# Mutations in a minibinder against an actinomycete YlxR family protein

The target was a YlxR family protein from Actinomycetes.

Target sequence: MVIRTCVGCRQRADKSTLVRVVARREGTEWSVLPDARGTLPGRGAYLHPSPECLDLAIRRRAFGRALRVEGRLTTDALGALFAQNQDQST

Starting minibinder sequence: GKKEEERFLAKKFNKNLFLLKTAVREGDEGELRSYMRKLRRVYRKFKRISRNERLVRRQLRRFRRVMRKGLKNPRLRRVVERFLKSQ

Predicted complex (target, then binder):
């Protein structure tokens, strides 16, 4: 069992319940992307795949600090995945 | 206890469903196959221990919805069809 901390809610959780995310440079800004295989290069962070944890991470500006990037950062790619399917909390 | 295991499996299901959605969006056949297999395993465990039939039906509906999107993608269609046959 491997434990990681969600950058949104700051709770410790089994890594098998978290999504690794990385920053990728896209023009003049960074885009936060999911790393399904866990093999993308660069600093990673872990997030519960929920709108609540995404919102917390955005409000706390946690991605820039956790991913060690400076400048403009967008989370549109992550947000789009939640909009595709309505996640119903359990 | 059983409630804690059910909650854990639900979270594991959500993570793997999110990654399945990513594989469909990217057209990634290998990832799609991998996460469909993993989701089936997690779903079966969840179904065995959960007493909440509504939640069980919801999880299956969510899984099927993503697979239907995979069927619409020419790159992924064969993989999804083969998976559905393999019961």
């Amino acid at each position: 069992m491997v434990i990681r901390t969600c950058v949104g809610c700051r709770q410790r959780a089994d890594k098998s319940t978290l999504v690794r995310v990385v920053a990728r440079r896209e023009g003049t800004e960074w885009s936060v992307l999911p790393d399904a295989r866990g093999t993308l290069p660069g600093r990673g962070a872990y997030l519960h795949p929920s709108p609540e944890c995404l919102d917390l991470a955005i409000r706390r500006r946690a991605f820039g600090r956790a991913l060690r990037v400076e400048g403009r950062l967008t989370t549109d790619a992550l947000g789009a995945l939640f909009a595709q399917n309505q996640d119903q909390s359990t | 206890g059983k409630k804690e295991e059910e909650r854990f499996l639900a979270k594991k299901f959500n993570k793997n469903l999110f990654l399945l959605k990513t594989a469909v969006r990217e057209g990634d056949e290998g990832e799609l196959r991998s996460y469909m297999r993993k989701l089936r395993r997690v779903y079966r465990k969840f179904k065995r221990i959960s007493r909440n039939e509504r939640l069980v039906r919801r999880q299956l509906r969510r899984f099927r919805r993503v697979m239907r999107k995979g069927l619409k993608n020419p790159r992924l269609r064969r993989v999804v069809e083969r998976f559905l046959k393999s019961q």

All structures and outcomes described here were computed, not measured, and come from evaluating the interfaces of predicted complexes.

(1) The first variant carried K15Y, and computed binding fell sharply relative to the starting design, the initial reference. Lys15, in the binder's first helix, had lain against target Ser16, Thr17 and Leu18 and formed hydrogen bonds to the backbone of target Lys15 and Leu18. The tyrosine variant could not be placed reliably on the target. A rigid ring probably could not reach the backbone as the flexible lysine had, and lysine was kept.

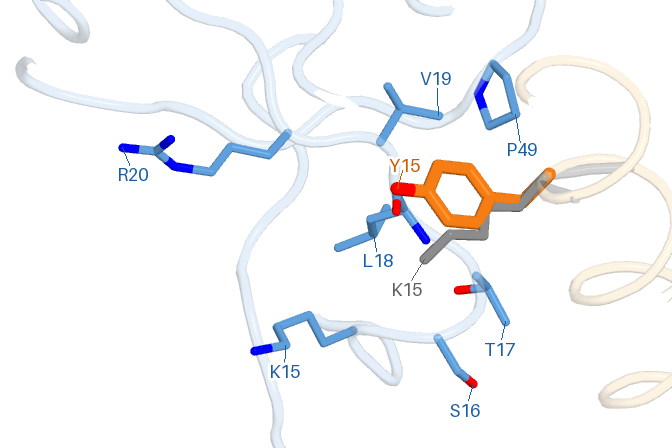
K15Y is overlaid on the reference pose near target Lys15 to Arg20 and Pro49, with the old side chain gray, the new one orange and target residues blue. Throughout, dashed lines are the polar contacts of just the one model drawn; the description keeps to bonds found in a majority of the models.

(2) Together, K15F, K21S and R58L were expected to hurt binding severely. The predicted pose was uncertain, and the reference stood. Besides replacing binder Lys15 with another ring, the variant removed the side chains of binder Lys21 and Arg58, which had hydrogen-bonded to the backbone of target Leu81 and Gln88, respectively. The outcome echoed that of Tyr15, although no single mutation could be blamed.

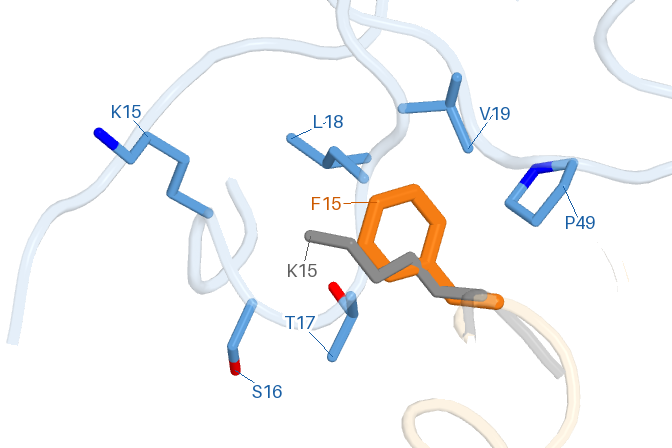
K15F is superimposed on the reference pose beside target Lys15 to Val19 and Pro49.

(3) With F18T, Q59T and R62Q, computed binding dropped steeply, and the variant was discarded. Binder Phe18 had occupied a hydrophobic patch formed by target Val19, Pro34, Pro49, Leu81 and Phe82. In the binder's third helix, Gln59 had made no lasting contact and Arg62 had only grazed target Asp87. No dependable pose emerged, but the likeliest cause was that a small, polar threonine left the patch unfilled.

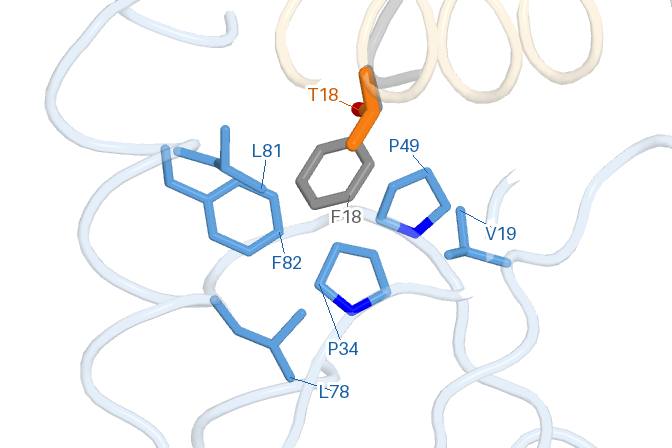
F18T is overlaid on the reference pose among target Val19, Pro34, Pro49, Leu78, Leu81 and Phe82.

(4) K15R was expected to help, and this variant became the reference. Binder Arg15 still lay against target Ser16, Thr17 and Leu18 and kept the hydrogen bond to the Leu18 backbone. The bond to target Lys15 disappeared, as did one between binder Arg25 and the backbone of target Ala77, so the contacts alone did not explain the gain. Arginine preserves lysine's reach and charge, and its broader tip may have fitted this surface better.

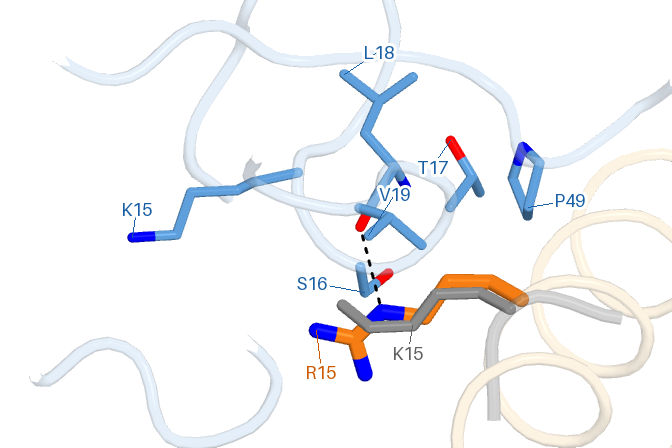
K15R is shown with target Lys15 to Val19 and Pro49.

(5) The combination of K12F, D28Q and R62A sent computed binding far down and was not retained. In the reference, binder Lys12 had rested on target Ser16, while Asp28, in a binder loop, and binder Arg62 had formed salt bridges with target Arg37 and Asp87, respectively. Neither glutamine nor alanine can form such a charge pair. The variant had no well-defined pose, and the share of each mutation remained unknown.

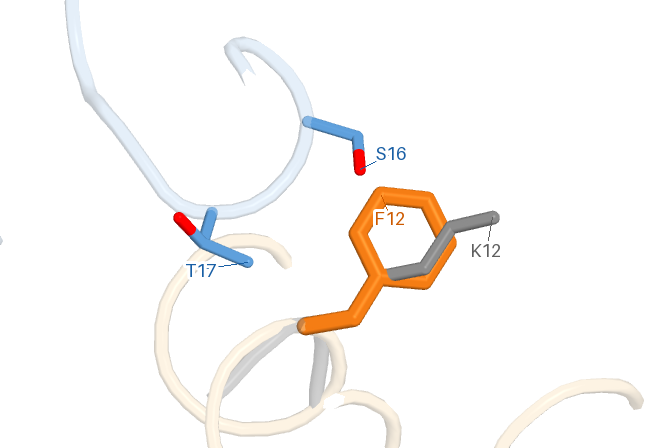
K12F is superimposed on the reference pose next to target Ser16 and Thr17.

(6) On its own, K12V was expected to hurt greatly, so lysine stayed. The prediction no longer settled on a trustworthy complex, a larger effect than the modest contact between binder Lys12 and target Ser16 would suggest. Valine, like the phenylalanine tried before it, is uncharged and hydrophobic, so this site may have needed a long, polar side chain.

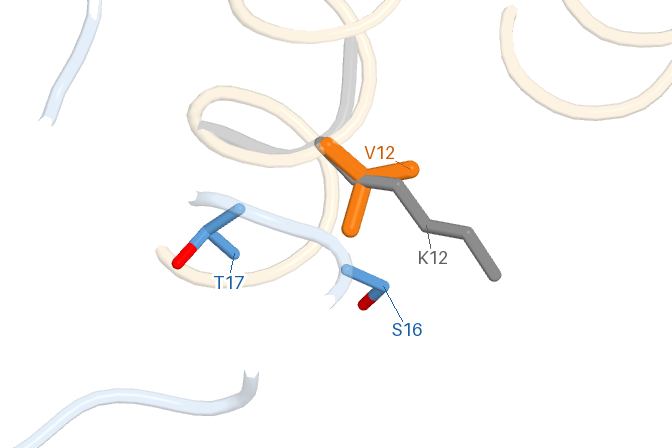
K12V is overlaid on the reference pose next to target Ser16 and Thr17.

(7) A variant with K11T, N14Y and K21T showed a large fall in computed binding and was set aside. All three positions lay in the binder's first helix, where Lys11 had leaned on target Thr17, Asn14 had hydrogen-bonded to the backbone of target Pro49, and Lys21 had hydrogen-bonded to target Asn85. Tyrosine may have been too bulky for the asparagine's place, but with the pose unresolved and the mutations combined, this remained conjecture.

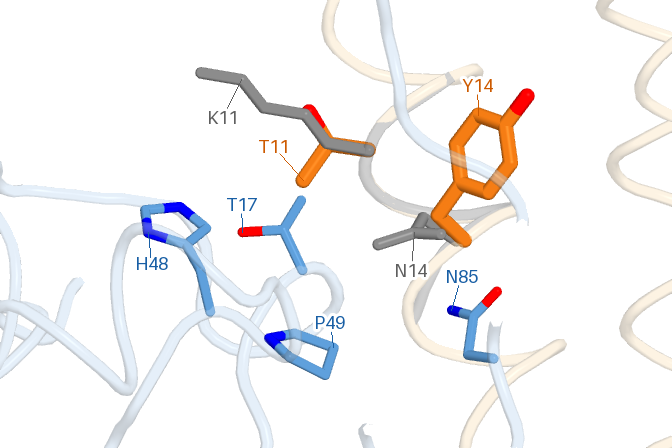
N14Y and K11T are superimposed on the reference pose with target Thr17, His48, Pro49 and Asn85.

(8) Computed binding went down heavily with E31D, leaving the reference unchanged. Glu31, in the binder's second helix, had packed against target Arg37 and formed a salt bridge with it. Aspartate kept the negative charge, yet the variant could not be positioned with confidence, so charge alone was not enough. Its shorter, more polar side chain may have offered too little nonpolar surface to the arginine, or disturbed the helix.

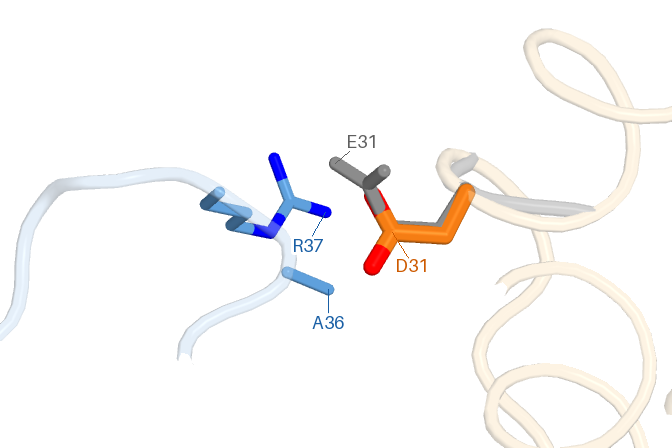
E31D is overlaid on the reference pose beside target Ala36 and Arg37.

(9) K11G raised computed binding and was carried into the new reference. Binder Lys11 had packed against target Thr17, whereas the glycine hardly reached it, and binder Arg58 also lost its contact with target Asp87. No new interaction accounted for the improvement. Removing the side chain may have let the helix settle more comfortably against the target.

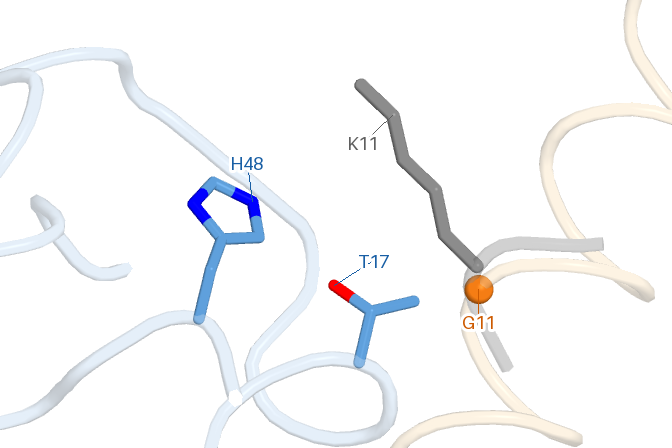
K11G is shown with target Thr17 and His48.

(10) F8G and F18Y, made together, were expected to hurt binding badly and were dropped. Binder Phe8 had covered target Asp14 and Thr17, and binder Phe18 had nestled among target Val19, Pro49, Leu78, Leu81 and Phe82. Glycine removed one ring, while tyrosine added a hydroxyl to the other in largely nonpolar surroundings. Either could have been responsible, and the modelled pose was too doubtful to distinguish them.

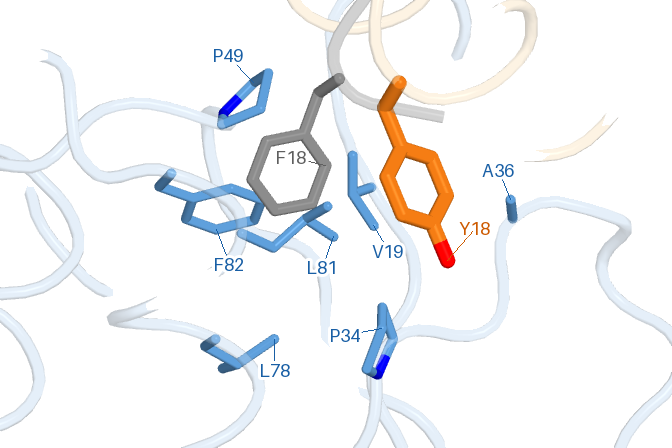
F18Y is shown among target Val19, Pro34, Ala36, Pro49, Leu78, Leu81 and Phe82.

(11) With T22V, G30R and R33S, computed binding went up, and all three mutations entered the reference. Binder Thr22 had only brushed target Pro34 and Leu81, whereas valine, similar in shape but with a methyl in place of the hydroxyl, packed against both. In the binder's second helix, Arg30 brought a like charge near target Arg37, and position 33 made no sustained contact before or after. Better hydrophobic packing by Val22 was the most plausible explanation, though that mutation was not tested alone.

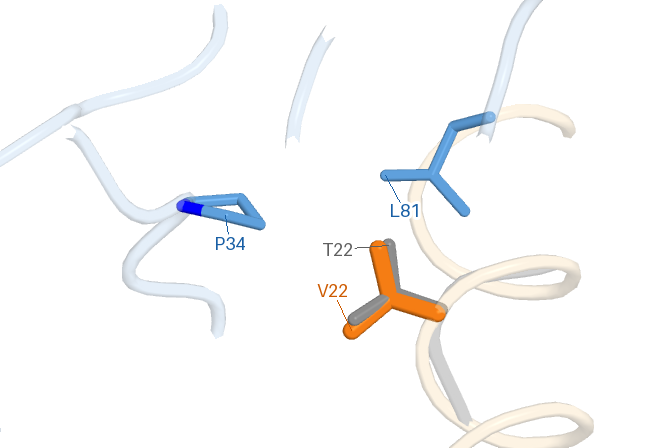
T22V is shown with target Pro34 and Leu81.

(12) The pair K21F and R68H left computed binding essentially level and was not adopted. Binder Lys21 had been resting on target Gln84, and the phenylalanine extended this contact to target Leu81 and Asn85. Binder position 68 stayed clear of the target with either residue. Position 21 thus appeared to accept a large ring, although the wider contact brought no net benefit in this combination.

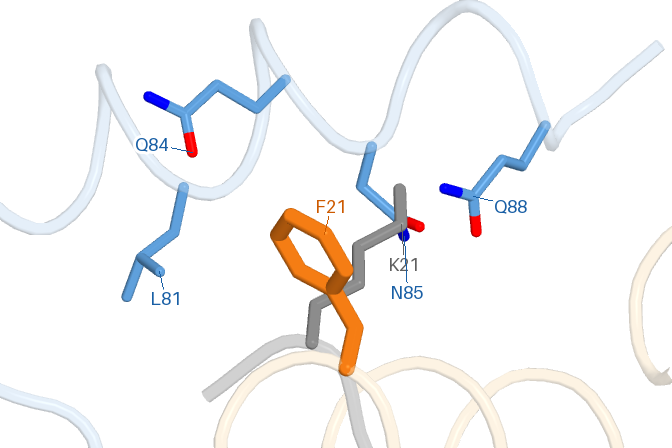
K21F is shown with target Leu81, Gln84, Asn85 and Gln88.

(13) R15S with R65K was expected to hurt, and both arginines were retained. Binder Ser15 touched target Thr17 and hydrogen-bonded to the backbone of target Ser16, but it lost the packing and backbone hydrogen bond that Arg15 had made with target Leu18. Binder position 65 only skimmed the target's C-terminal stretch in either form. The decline therefore probably arose from serine's short reach.

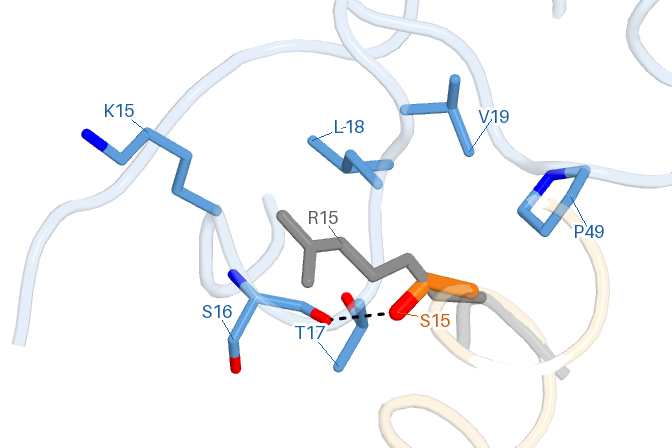
R15S is shown with target Lys15 to Val19 and Pro49.

(14) L71A was expected neither to help nor to hurt, and the reference kept its leucine. Neither side chain at this position in the binder's third helix made a persistent contact with the target, which fitted the lack of effect.

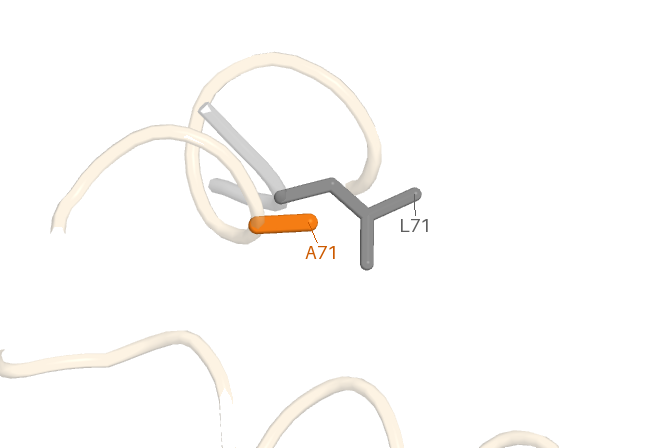
L71A is shown on the binder, with no target residue close enough to be drawn.

(15) Computed binding fell a long way with R15H, and arginine again remained. Binder His15 preserved the contacts with target Ser16 and Thr17 and the hydrogen bond to the Leu18 backbone, but no longer packed against Leu18. Binder Leu19 also lost contact with target Val19, while binder Arg58 regained its contact with target Asp87. The hydrogen bond was evidently insufficient. As with tyrosine and phenylalanine, a ring seemed a poor substitute for a long, flexible, positively charged side chain.

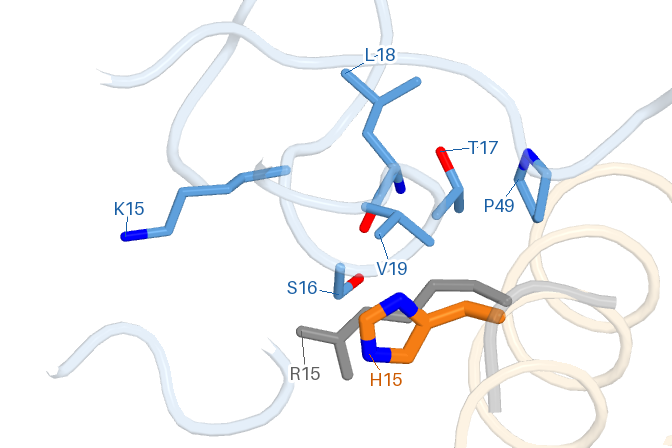
R15H is shown with target Lys15 to Val19 and Pro49.

(16) L17H and E31V were jointly expected to help, and the variant replaced the reference. Binder position 17 had no stable target contact with either residue. Binder Val31 still packed against target Arg37 without the glutamate's salt bridge, and binder Lys21 recovered its hydrogen bond to the backbone of target Leu81. The salt bridge was therefore dispensable in this setting. Alongside the aspartate result, this suggested that packing on Arg37 mattered more than charge at position 31, although His17 could have contributed indirectly.

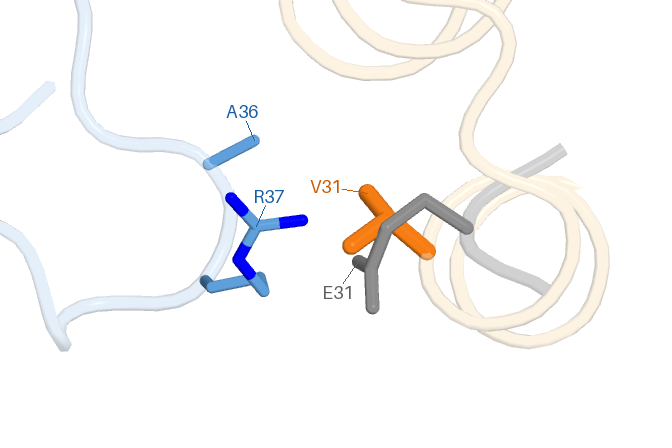
E31V is shown beside target Ala36 and Arg37.

(17) F8Y made no appreciable difference to computed binding, so phenylalanine was kept. Binder Tyr8 preserved the packing against target Asp14 and Thr17 and added hydrogen bonds to target Asp14 and Ser16. These bonds may merely have repaid the cost of drawing polar groups away from water.

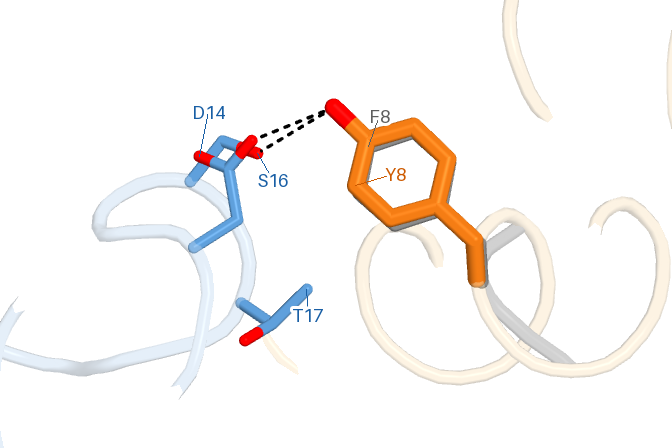
F8Y is shown with target Asp14, Ser16 and Thr17.

The best design overall was variant 16, which carried K11G, K15R, L17H, T22V, G30R, E31V and R33S. Its computed binding was far above that of the starting design, and its interface was predicted with confidence.

Final minibinder sequence: GKKEEERFLAGKFNRNHFLLKVAVREGDERVLSSYMRKLRRVYRKFKRISRNERLVRRQLRRFRRVMRKGLKNPRLRRVVERFLKSQ

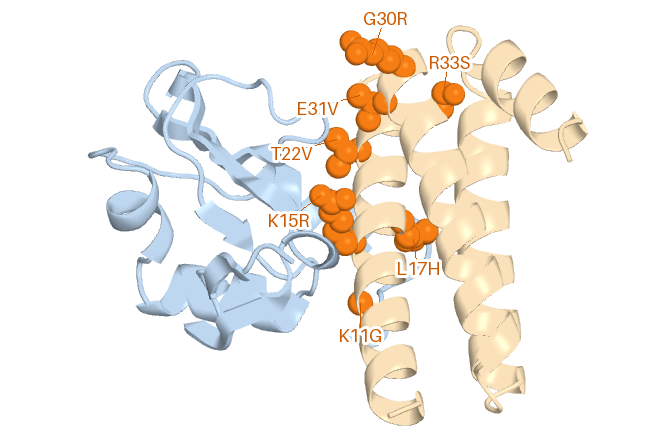
The whole final complex is shown with the target pale blue, the binder pale orange and the side chains that differ from the start as orange spheres.

The predictions favored an interface carried mainly by the binder's first helix. At its center, Phe18 filled the hydrophobic patch of target Val19, Pro49, Leu78, Leu81 and Phe82. It was supported by binder Leu19, against target Val19 and Ala36, and binder Val22, against target Pro34, Ala36 and Leu81. Along target Asp14 to Leu18, the preferred binder residues were arginine at position 15, lysine at 12 and glycine at 11, with phenylalanine and tyrosine serving equally well at 8.

Around this core, binder Lys21, Arg25 and Tyr35 hydrogen-bonded to the backbone of target Leu81, Ala77 and Ala36, respectively, and binder Arg65 rested on target Gln86. Target Arg37 was met by a salt bridge from binder Asp28 and by packing from binder Val31.

The clearest choices to avoid, each expected to hurt on its own, were tyrosine or histidine at binder position 15, valine at 12 and aspartate at 31. The predictions also argued against serine or phenylalanine at 15 and against threonine or tyrosine at 18, although these were tested only in combination with other mutations.